Q: Which surface of the target, the CRISPR-associated endoribonuclease Cas2 from Cyanophyceae, does this nanobody cover? Numbering runs sequentially along each chain, with no antibody scheme.

Target: MRGVKSTFIFDSQQKSPEAITHTGQKIDVFYVVTYDIVCDRRRKKVSDLLEGYGQRVQYSVFECVLTKAQYKQLCTRMKERVNLDEDSIRFYPISDHTLGQVELWGGKDLTKPPSSTIV

Starting binder: QVQLVESGGGLVQAEGSLRLSCLVSGDISNYFFMGWYRQAPGKQREFVARIFRKGGAQYADSVRGRFTISKDNSKKTLYLQMGSLQPEDTAVYYCRLVSRGFYWGQGTQVTVSS

Predicted structure:
Amino acid sequence: MRGVKSTFIFDSQQKSPEAITHTGQKIDVFYVVTYDIVCDRRRKKVSDLLEGYGQRVQYSVFECVLTKAQYKQLCTRMKERVNLDEDSIRFYPISDHTLGQVELWGGKDLTKPPSSTIV
Amino acid sequence: QVQLVESGGGLVQAEGSLRLSCLVSGDISNYFFMGWYRQAPGKQREFVARIFRKGGAQYADSVRGRFTISKDNSKKTLYLQMGSLQPEDTAVYYCRLVSRGFYWGQGTQVTVSS
């Protein structure tokens, strides 16, 4: 069974005037990607992959901003790194409406500071 | 209410440099990311660069190595340092902030002459 593209929920009523281009297309979609991988080697490969697509926000949680093409690419590369008999990966597309309702509480920095200047 | 005001655009010759600024007014204590997008005449708006709240930066392949995104939290300002500019970089550049609200600036024109 091809994995994750058939499992996400699409909400066609979630539109923001500022998020829609002249052609009505969304530029990119916010995803929360979570995983539960017991094997240390596979878990590292998955986290290294996700570092190229987003920002780690918890040990096994990344926030990613992806075009449709980038999402398909990520899914393909993820399948190369996981064992679906043992591993669990979830991709949650978050609409603009729902993203505006997200609460962010606490949390220490789990990653090193960015390479760009913060002044 | 959050507002974004871009500045720093203009006309520059190929191989030149510009620095764009985006001043953010209002409450930005919690946000997911800020970024730059651009739209050339007759084309769709495309991603250029983004910086996450925790500092990770991402770039479109077409600008990687030439552009640098950064932010100054004390000044509530997002920057885009653009180097080695080419005519293909000609576009209106938009600042974006994604938080509890979704905000775009009005854009600043960058024109690169050959």

A: It covers a patch of strands, loops and helices where the target's hydrophobic F30, V65, L99 and L104 are joined by its acidic D28 and E63 and polar Q55. All three binding loops, CDR1 to CDR3, take part, along with some framework. The structures and binding effects here are computed rather than measured, and may be mistaken.

Q: Is complex formation favoured or disfavoured by the binder mutations G55->L + F102->Y?

A: Disfavoured, the prediction says, so the starting design remains the running best. G55 in CDR2 only grazes target Q55, while F102 in CDR3 rests against target D96, L99 and G100. The variant has no reliable pose, so the added leucine bulk and tyrosine hydroxyl are both suspects.

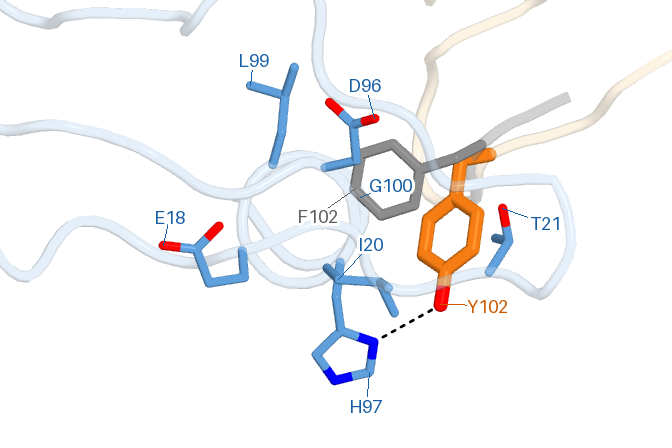
F102->Y near target D96, L99 and G100, with the old side chain gray, the new one orange and target residues blue. Only one of the repeated predictions is pictured each time, with dashes for its possible hydrogen bonds; the text goes by what most predictions agree on, which may be fewer bonds.

Q: Does the F33->M + G56->N variant retain less affinity than the running best?

A: No, it is predicted to hold more, and becomes the running best. In CDR1, F33 touches target F30 and V65, whereas methionine keeps only V65. In CDR2, N56 trades glycine's backbone hydrogen bond to target Q55 for glancing contact with target E51 and G54. The binder shifts, its R50 gaining a hydrogen bond to the target's V65 backbone and its N30 leaving target L104. This resettling may explain the gain, but neither mutation can be credited alone.

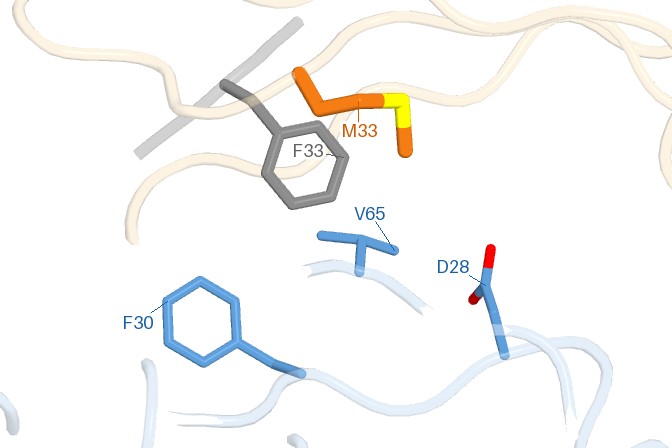
F33->M beside target D28, F30 and V65.

Q: If the running best acquires R96->A + F102->L, which way would binding move?

A: Sharply downward, by prediction. In CDR3, R96 forms a salt bridge with target D28, and F102 lies against target D96 and L99. Alanine cannot pair with an acid and leucine lacks the flat ring; either loss could explain why no dependable pose emerges.

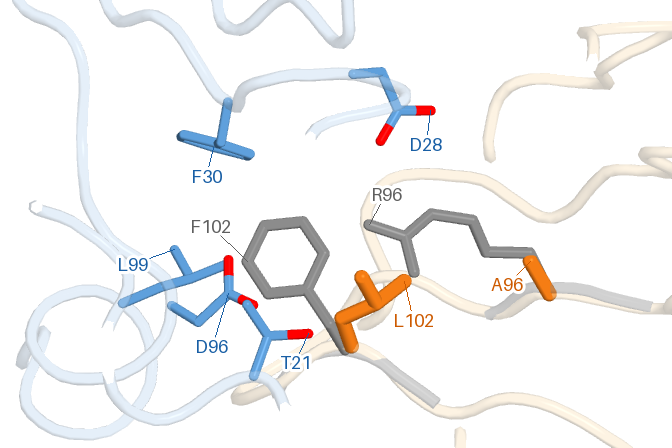
R96->A + F102->L laid onto the earlier pose, near target D28, D96 and L99.

Q: Is binding better after F52->V + F102->M, or not?

A: Not better; it is predicted to be far worse, with no trustworthy placement. F52 in CDR2 covers target G54, and a short, branched valine may not reach it. The ring at binder position 102 disappears too, so the cause is unresolved.

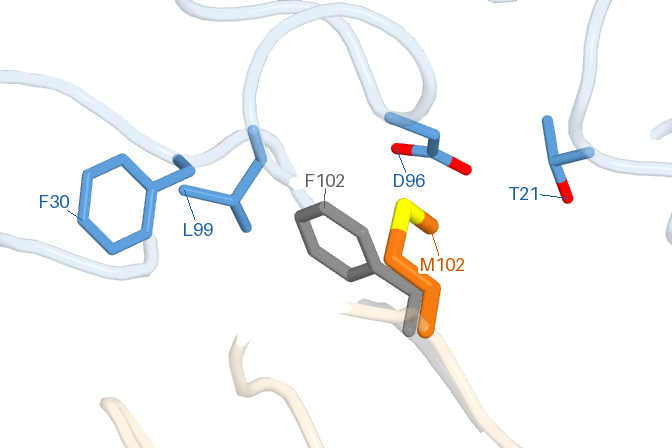
F102->M laid onto the earlier pose, near target F30, D96 and L99.

Q: Is binding lower or higher after R50->Y + K54->R?

A: Neither; it is computed to be essentially the same, and the running best stands. In CDR2, R50 has a salt bridge to target D28 and hydrogen bonds to target V65 and Q70; tyrosine merely brushes the last two. R54 keeps lysine's contact with target Q55, adds hydrogen bonds to target Q55 and R56, and reaches target L110, though it nears R56's like charge. Gains and losses may cancel.

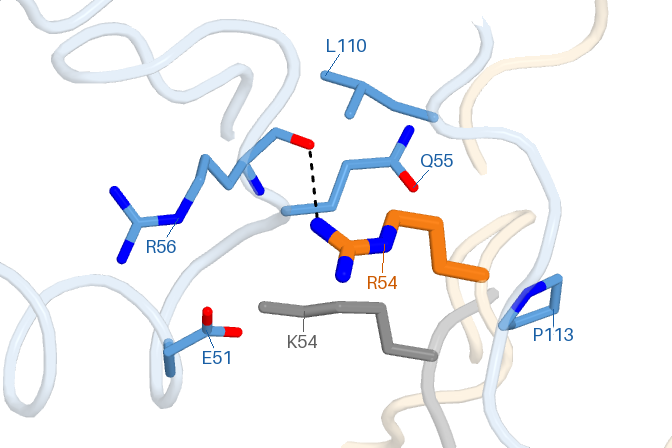
K54->R among target Q55, R56 and L110.

Q: What does F32->R + R100->H do to binding?

A: Nothing notable in the prediction, so neither is kept. F32 in CDR1 nestles against target F30, E63 and L99; in a shifted pose, arginine keeps only E63, forming a salt bridge that may compensate. In CDR3, position 100 exchanges a hydrogen bond to the target's V102 backbone for contact with target L104.

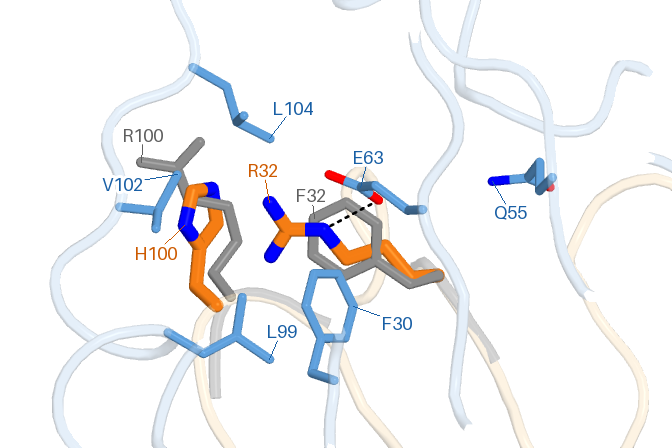
F32->R + R100->H near target F30, E63 and L104, with the old binder laid onto the new pose.

Q: Does F52->M + R96->H favour or disfavour the complex?

A: It strongly favours it in the model, and this variant becomes the running best. M52 touches target Q55 as well as G54, and H96 replaces the salt bridge to target D28 with a hydrogen bond. Binder N30 regains target L104, and binder N56 bonds to target E51. A flexible methionine and a compact histidine may seat the loops better, though their shares cannot be separated.

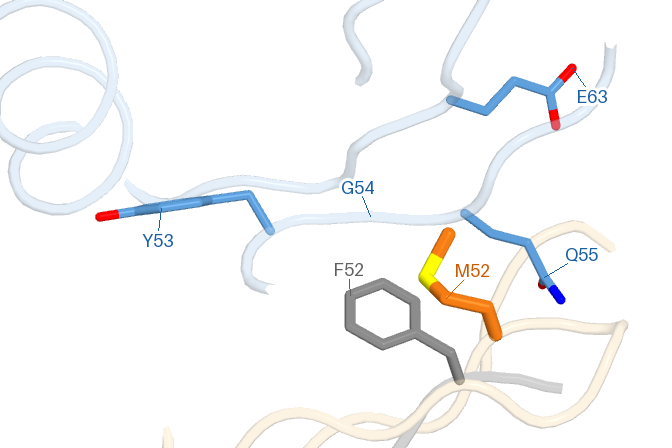
F52->M beside target G54, Q55 and E63.

Q: Does M52->S + S99->I leave less affinity than the running best has?

A: Yes, far less is predicted, and the pose becomes uncertain. Serine is probably too small to replace methionine over target G54 and Q55. S99 in CDR3 only skims target L99, and a bulkier isoleucine might crowd the loop.

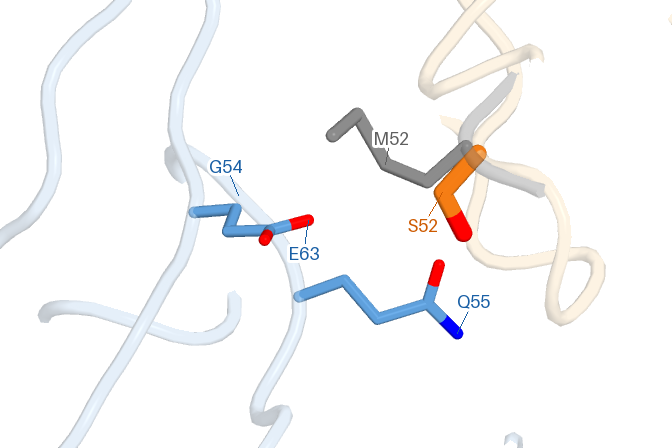
M52->S laid onto the earlier pose, near target G54, Q55 and E63.

Q: Suppose the running best takes on F32->H + R53->W. Where would binding go?

A: A long way down, the model suggests, with no settled pose. Histidine puts a smaller, more polar ring where F32 meets target F30, E63, L99 and L104. R53 in CDR2 bonds to target Q55 through its own backbone, which a bulky tryptophan might displace.

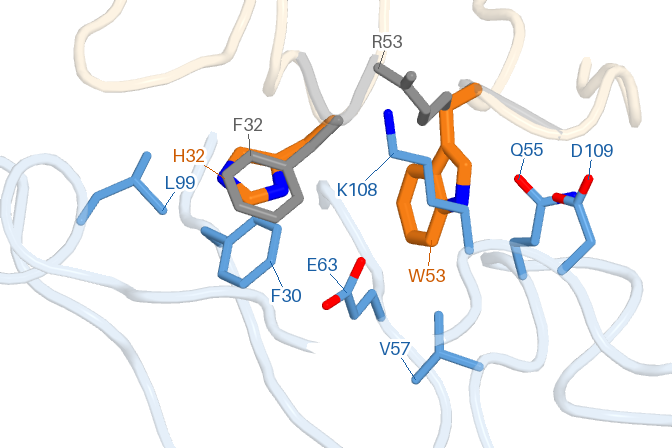
F32->H + R53->W laid onto the earlier pose, near target F30, Q55, E63 and L99.

Q: Is binding any better with R53->W + V98->N?

A: No, it is predicted to be much worse, and the binder cannot be placed reliably. Tryptophan at 53 is again suspect, but is never tried alone. V98 in CDR3 leans on target V65, a hydrophobic pairing that polar asparagine would probably spoil.

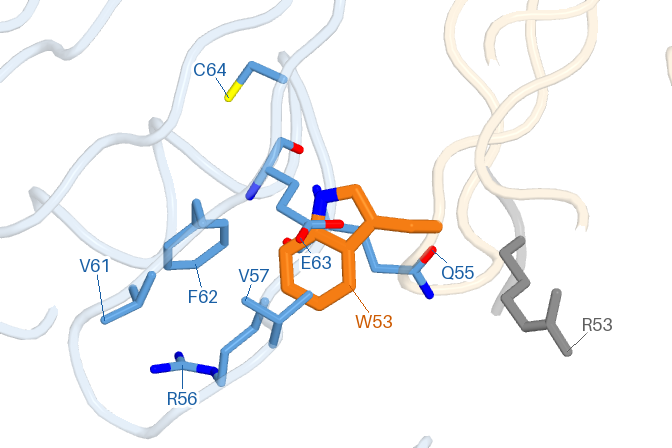
R53->W laid onto the earlier pose, near target Q55, R56 and E63.

Q: After F32->I + R100->N, is binding lower or higher?

A: Lower, as modelled, and the pose moves. I32 holds target F30 but gives up target E63, L99 and L104. N100 keeps the backbone-to-backbone bond with target G100 but loses arginine's other bonds to the target's G100 and V102 backbones. Both smaller side chains seem to lack reach.

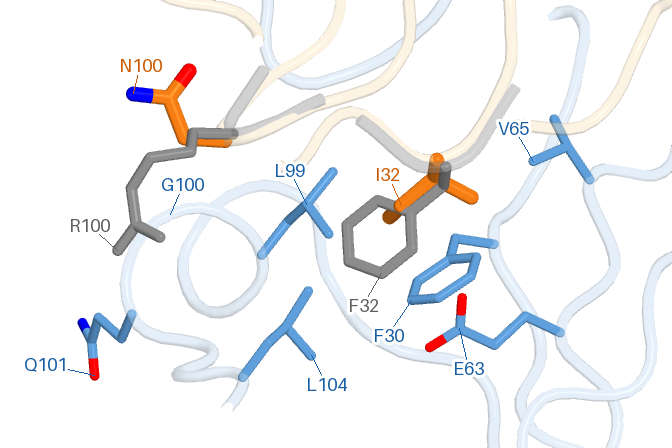
F32->I + R100->N near target F30, L99, G100 and L104.

Q: What effect does S99->Q + F102->W have on binding?

A: It is expected to weaken binding greatly. Both mutations enlarge CDR3 side chains next to target L99, which S99 grazes and F102 presses against. Crowding is plausible, but there is no reliable pose to confirm it.

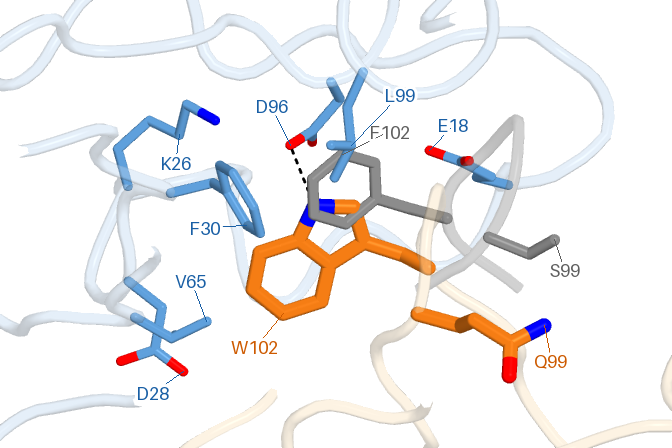
S99->Q + F102->W near target D28, D96 and L99.

Q: Is complex formation favoured or disfavoured by N56->V + F102->T?

A: Heavily disfavoured in the prediction, with no convincing pose. N56 now hydrogen-bonds to the target's E51 side chain and its E51 and G54 backbones, which valine's side chain cannot do. Threonine also removes the ring lying against target D96 and L99. Either loss might suffice.

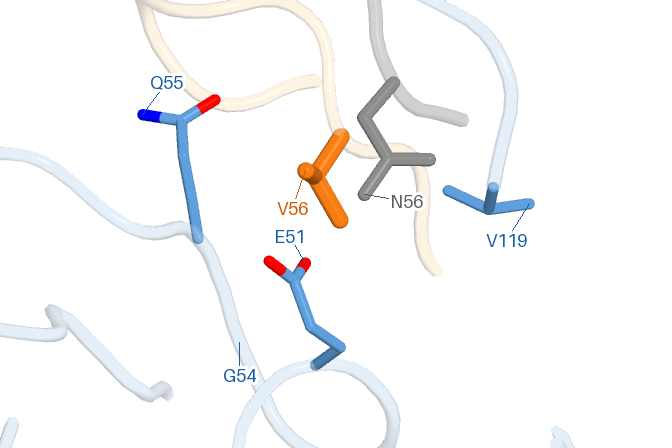
N56->V beside target E51, G54 and Q55.

Q: Does the K54->R + S99->T variant retain less affinity than the running best?

A: Yes, much less, as computed. T99, like serine, hardly meets target L99. R54 leaves target Q55 for a salt bridge with target E51, while binder N56 loses its bond to that acid. In the shifted pose, F32 also loses target L99 and M52 loses target Q55. The same arginine appears harmless earlier alongside R50->Y, so any cost it carries probably depends on its surroundings.

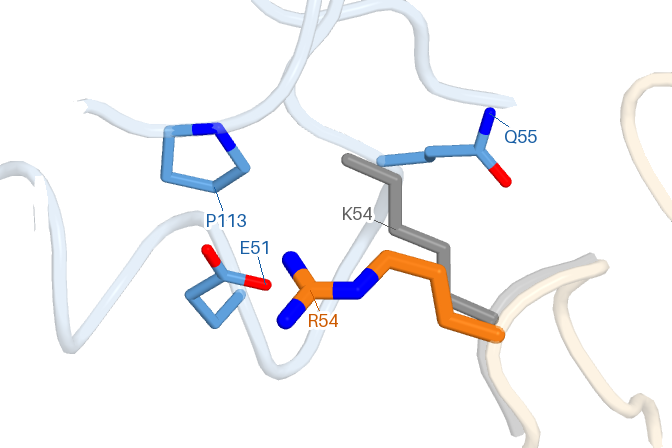
K54->R near target E51 and Q55, with the old binder laid onto the new pose.

Q: If the running best acquires S29->T + H96->I, which direction would binding take?

A: Downward, by prediction. Position 29 in CDR1 has no lasting target contact either way. Isoleucine cannot make histidine's hydrogen bond to target D28, which looks the likelier cost, even though the binder shifts and its F102 picks up target V65.

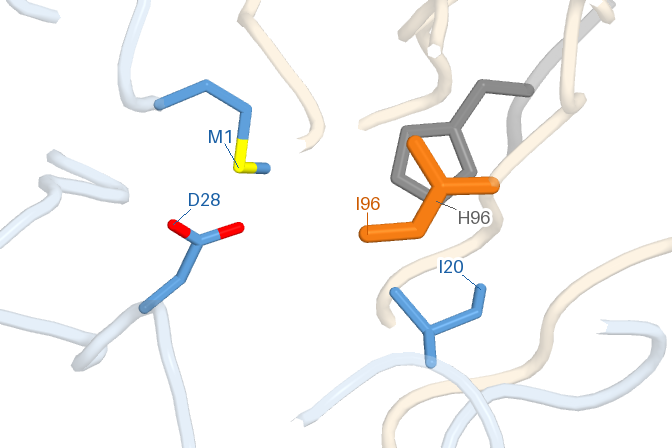
H96->I near target I20 and D28.

Q: Is binding better after S29->T + Y31->F, or not?

A: Better, yes, according to the prediction, and this becomes the running best. Neither CDR1 position touches the target steadily, before or after, so the contacts do not explain the gain.

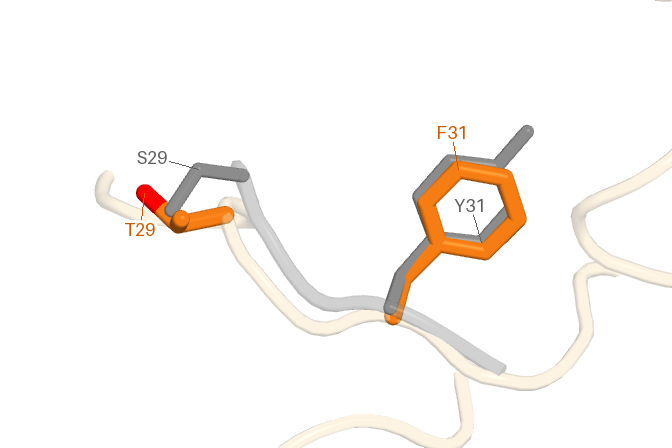
S29->T + Y31->F, with no target residue close enough to draw.

Q: Is binding lower or higher with V98->I + R100->G?

A: Far lower, in the model. I98 keeps target V65 and adds target L99, but glycine loses arginine's hydrogen bonds to target G100 and may loosen CDR3. As the pose shifts, binder R50 trades target Q70 for target D28, and binder H96 and Q58 lose their bonds to target D28 and E51 respectively.

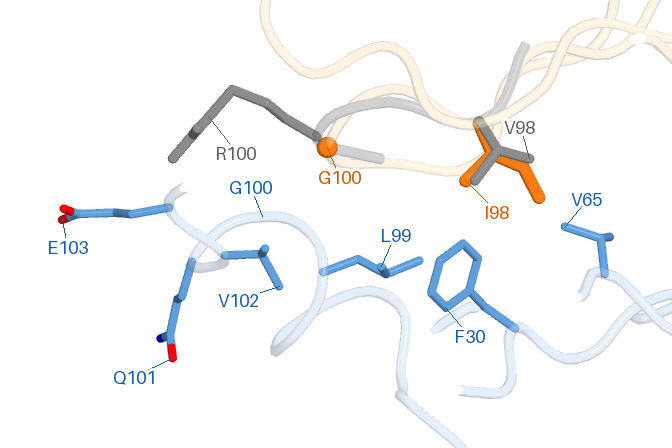
V98->I + R100->G near target V65, L99 and G100.

Q: What does M33->Y + H96->K do to binding?

A: It weakens predicted binding severely. Y33 reaches target F30 as well as V65, but K96 has no steady partner, despite a charge that could suit target D28. The binder moves, and its framework Y37 loses target I27 and D28, although its R50 gains a salt bridge to that acid. Restoring a ring at 33 may contribute to the displacement.

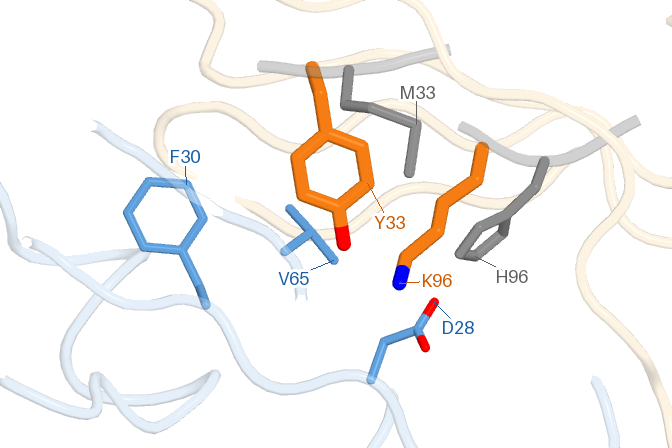
M33->Y + H96->K near target D28, F30 and V65.

Q: Does S99->T + F102->T favour or disfavour complex formation?

A: It is predicted to disfavour it strongly, leaving no credible pose. S99 barely reaches target L99, whereas F102 now spans target D28, D96 and L99, so losing the ring is the more probable cause.

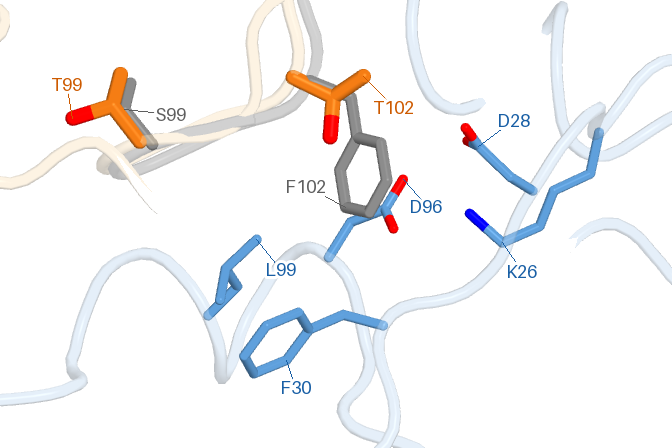
S99->T + F102->T laid onto the earlier pose, near target D28, D96 and L99.

Q: Which design comes out best overall?

A: The one carrying S29->T + Y31->F + F33->M + F52->M + G56->N + R96->H. It is predicted to bind far better than the start, and its interface is modelled with confidence.

Its sequence is: QVQLVESGGGLVQAEGSLRLSCLVSGDITNFFMMGWYRQAPGKQREFVARIMRKGNAQYADSVRGRFTISKDNSKKTLYLQMGSLQPEDTAVYYCHLVSRGFYWGQGTQVTVSS

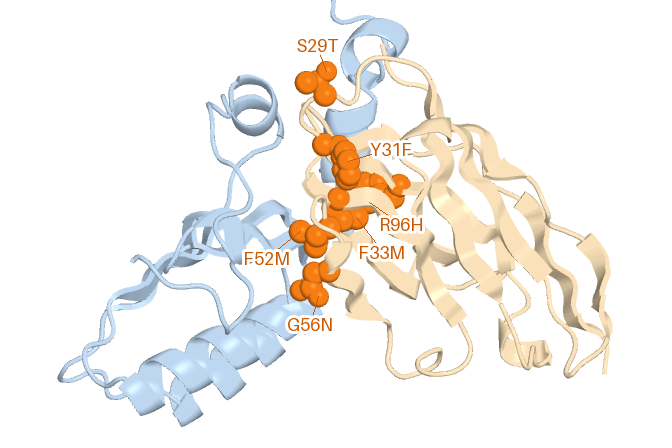
The final complex, with the target pale blue, the binder pale orange and side chains that differ from the start as orange spheres.

Q: What does this target want from a binder?

A: The predictions favour hydrophobic cover for its hydrophobic patch: binder F32 over target F30, L99 and L104, binder M33 and V98 on target V65, and binder F102 against target L99. Every variant replacing F102 fares worse, though each carries a second mutation. Arginine at 32 appears tolerable, perhaps because it pairs with target E63.

Around that patch, they favour a long, flexible methionine at binder 52 over target G54 and Q55, plus well-placed hydrogen bonds: binder N56 to target E51, binder H96 and Y37 to target D28, and binder R100 to the target's G100 backbone. Binder T29 and F31 are favoured as a pair without steady contact.

They disfavour variants with small residues at binder 52, alanine, isoleucine or lysine at 96, tryptophan at 53, or glycine at 100, all judged from paired mutations. They also warn against a new salt bridge or hydrophobic contact that comes at the expense of the existing hydrogen bonds.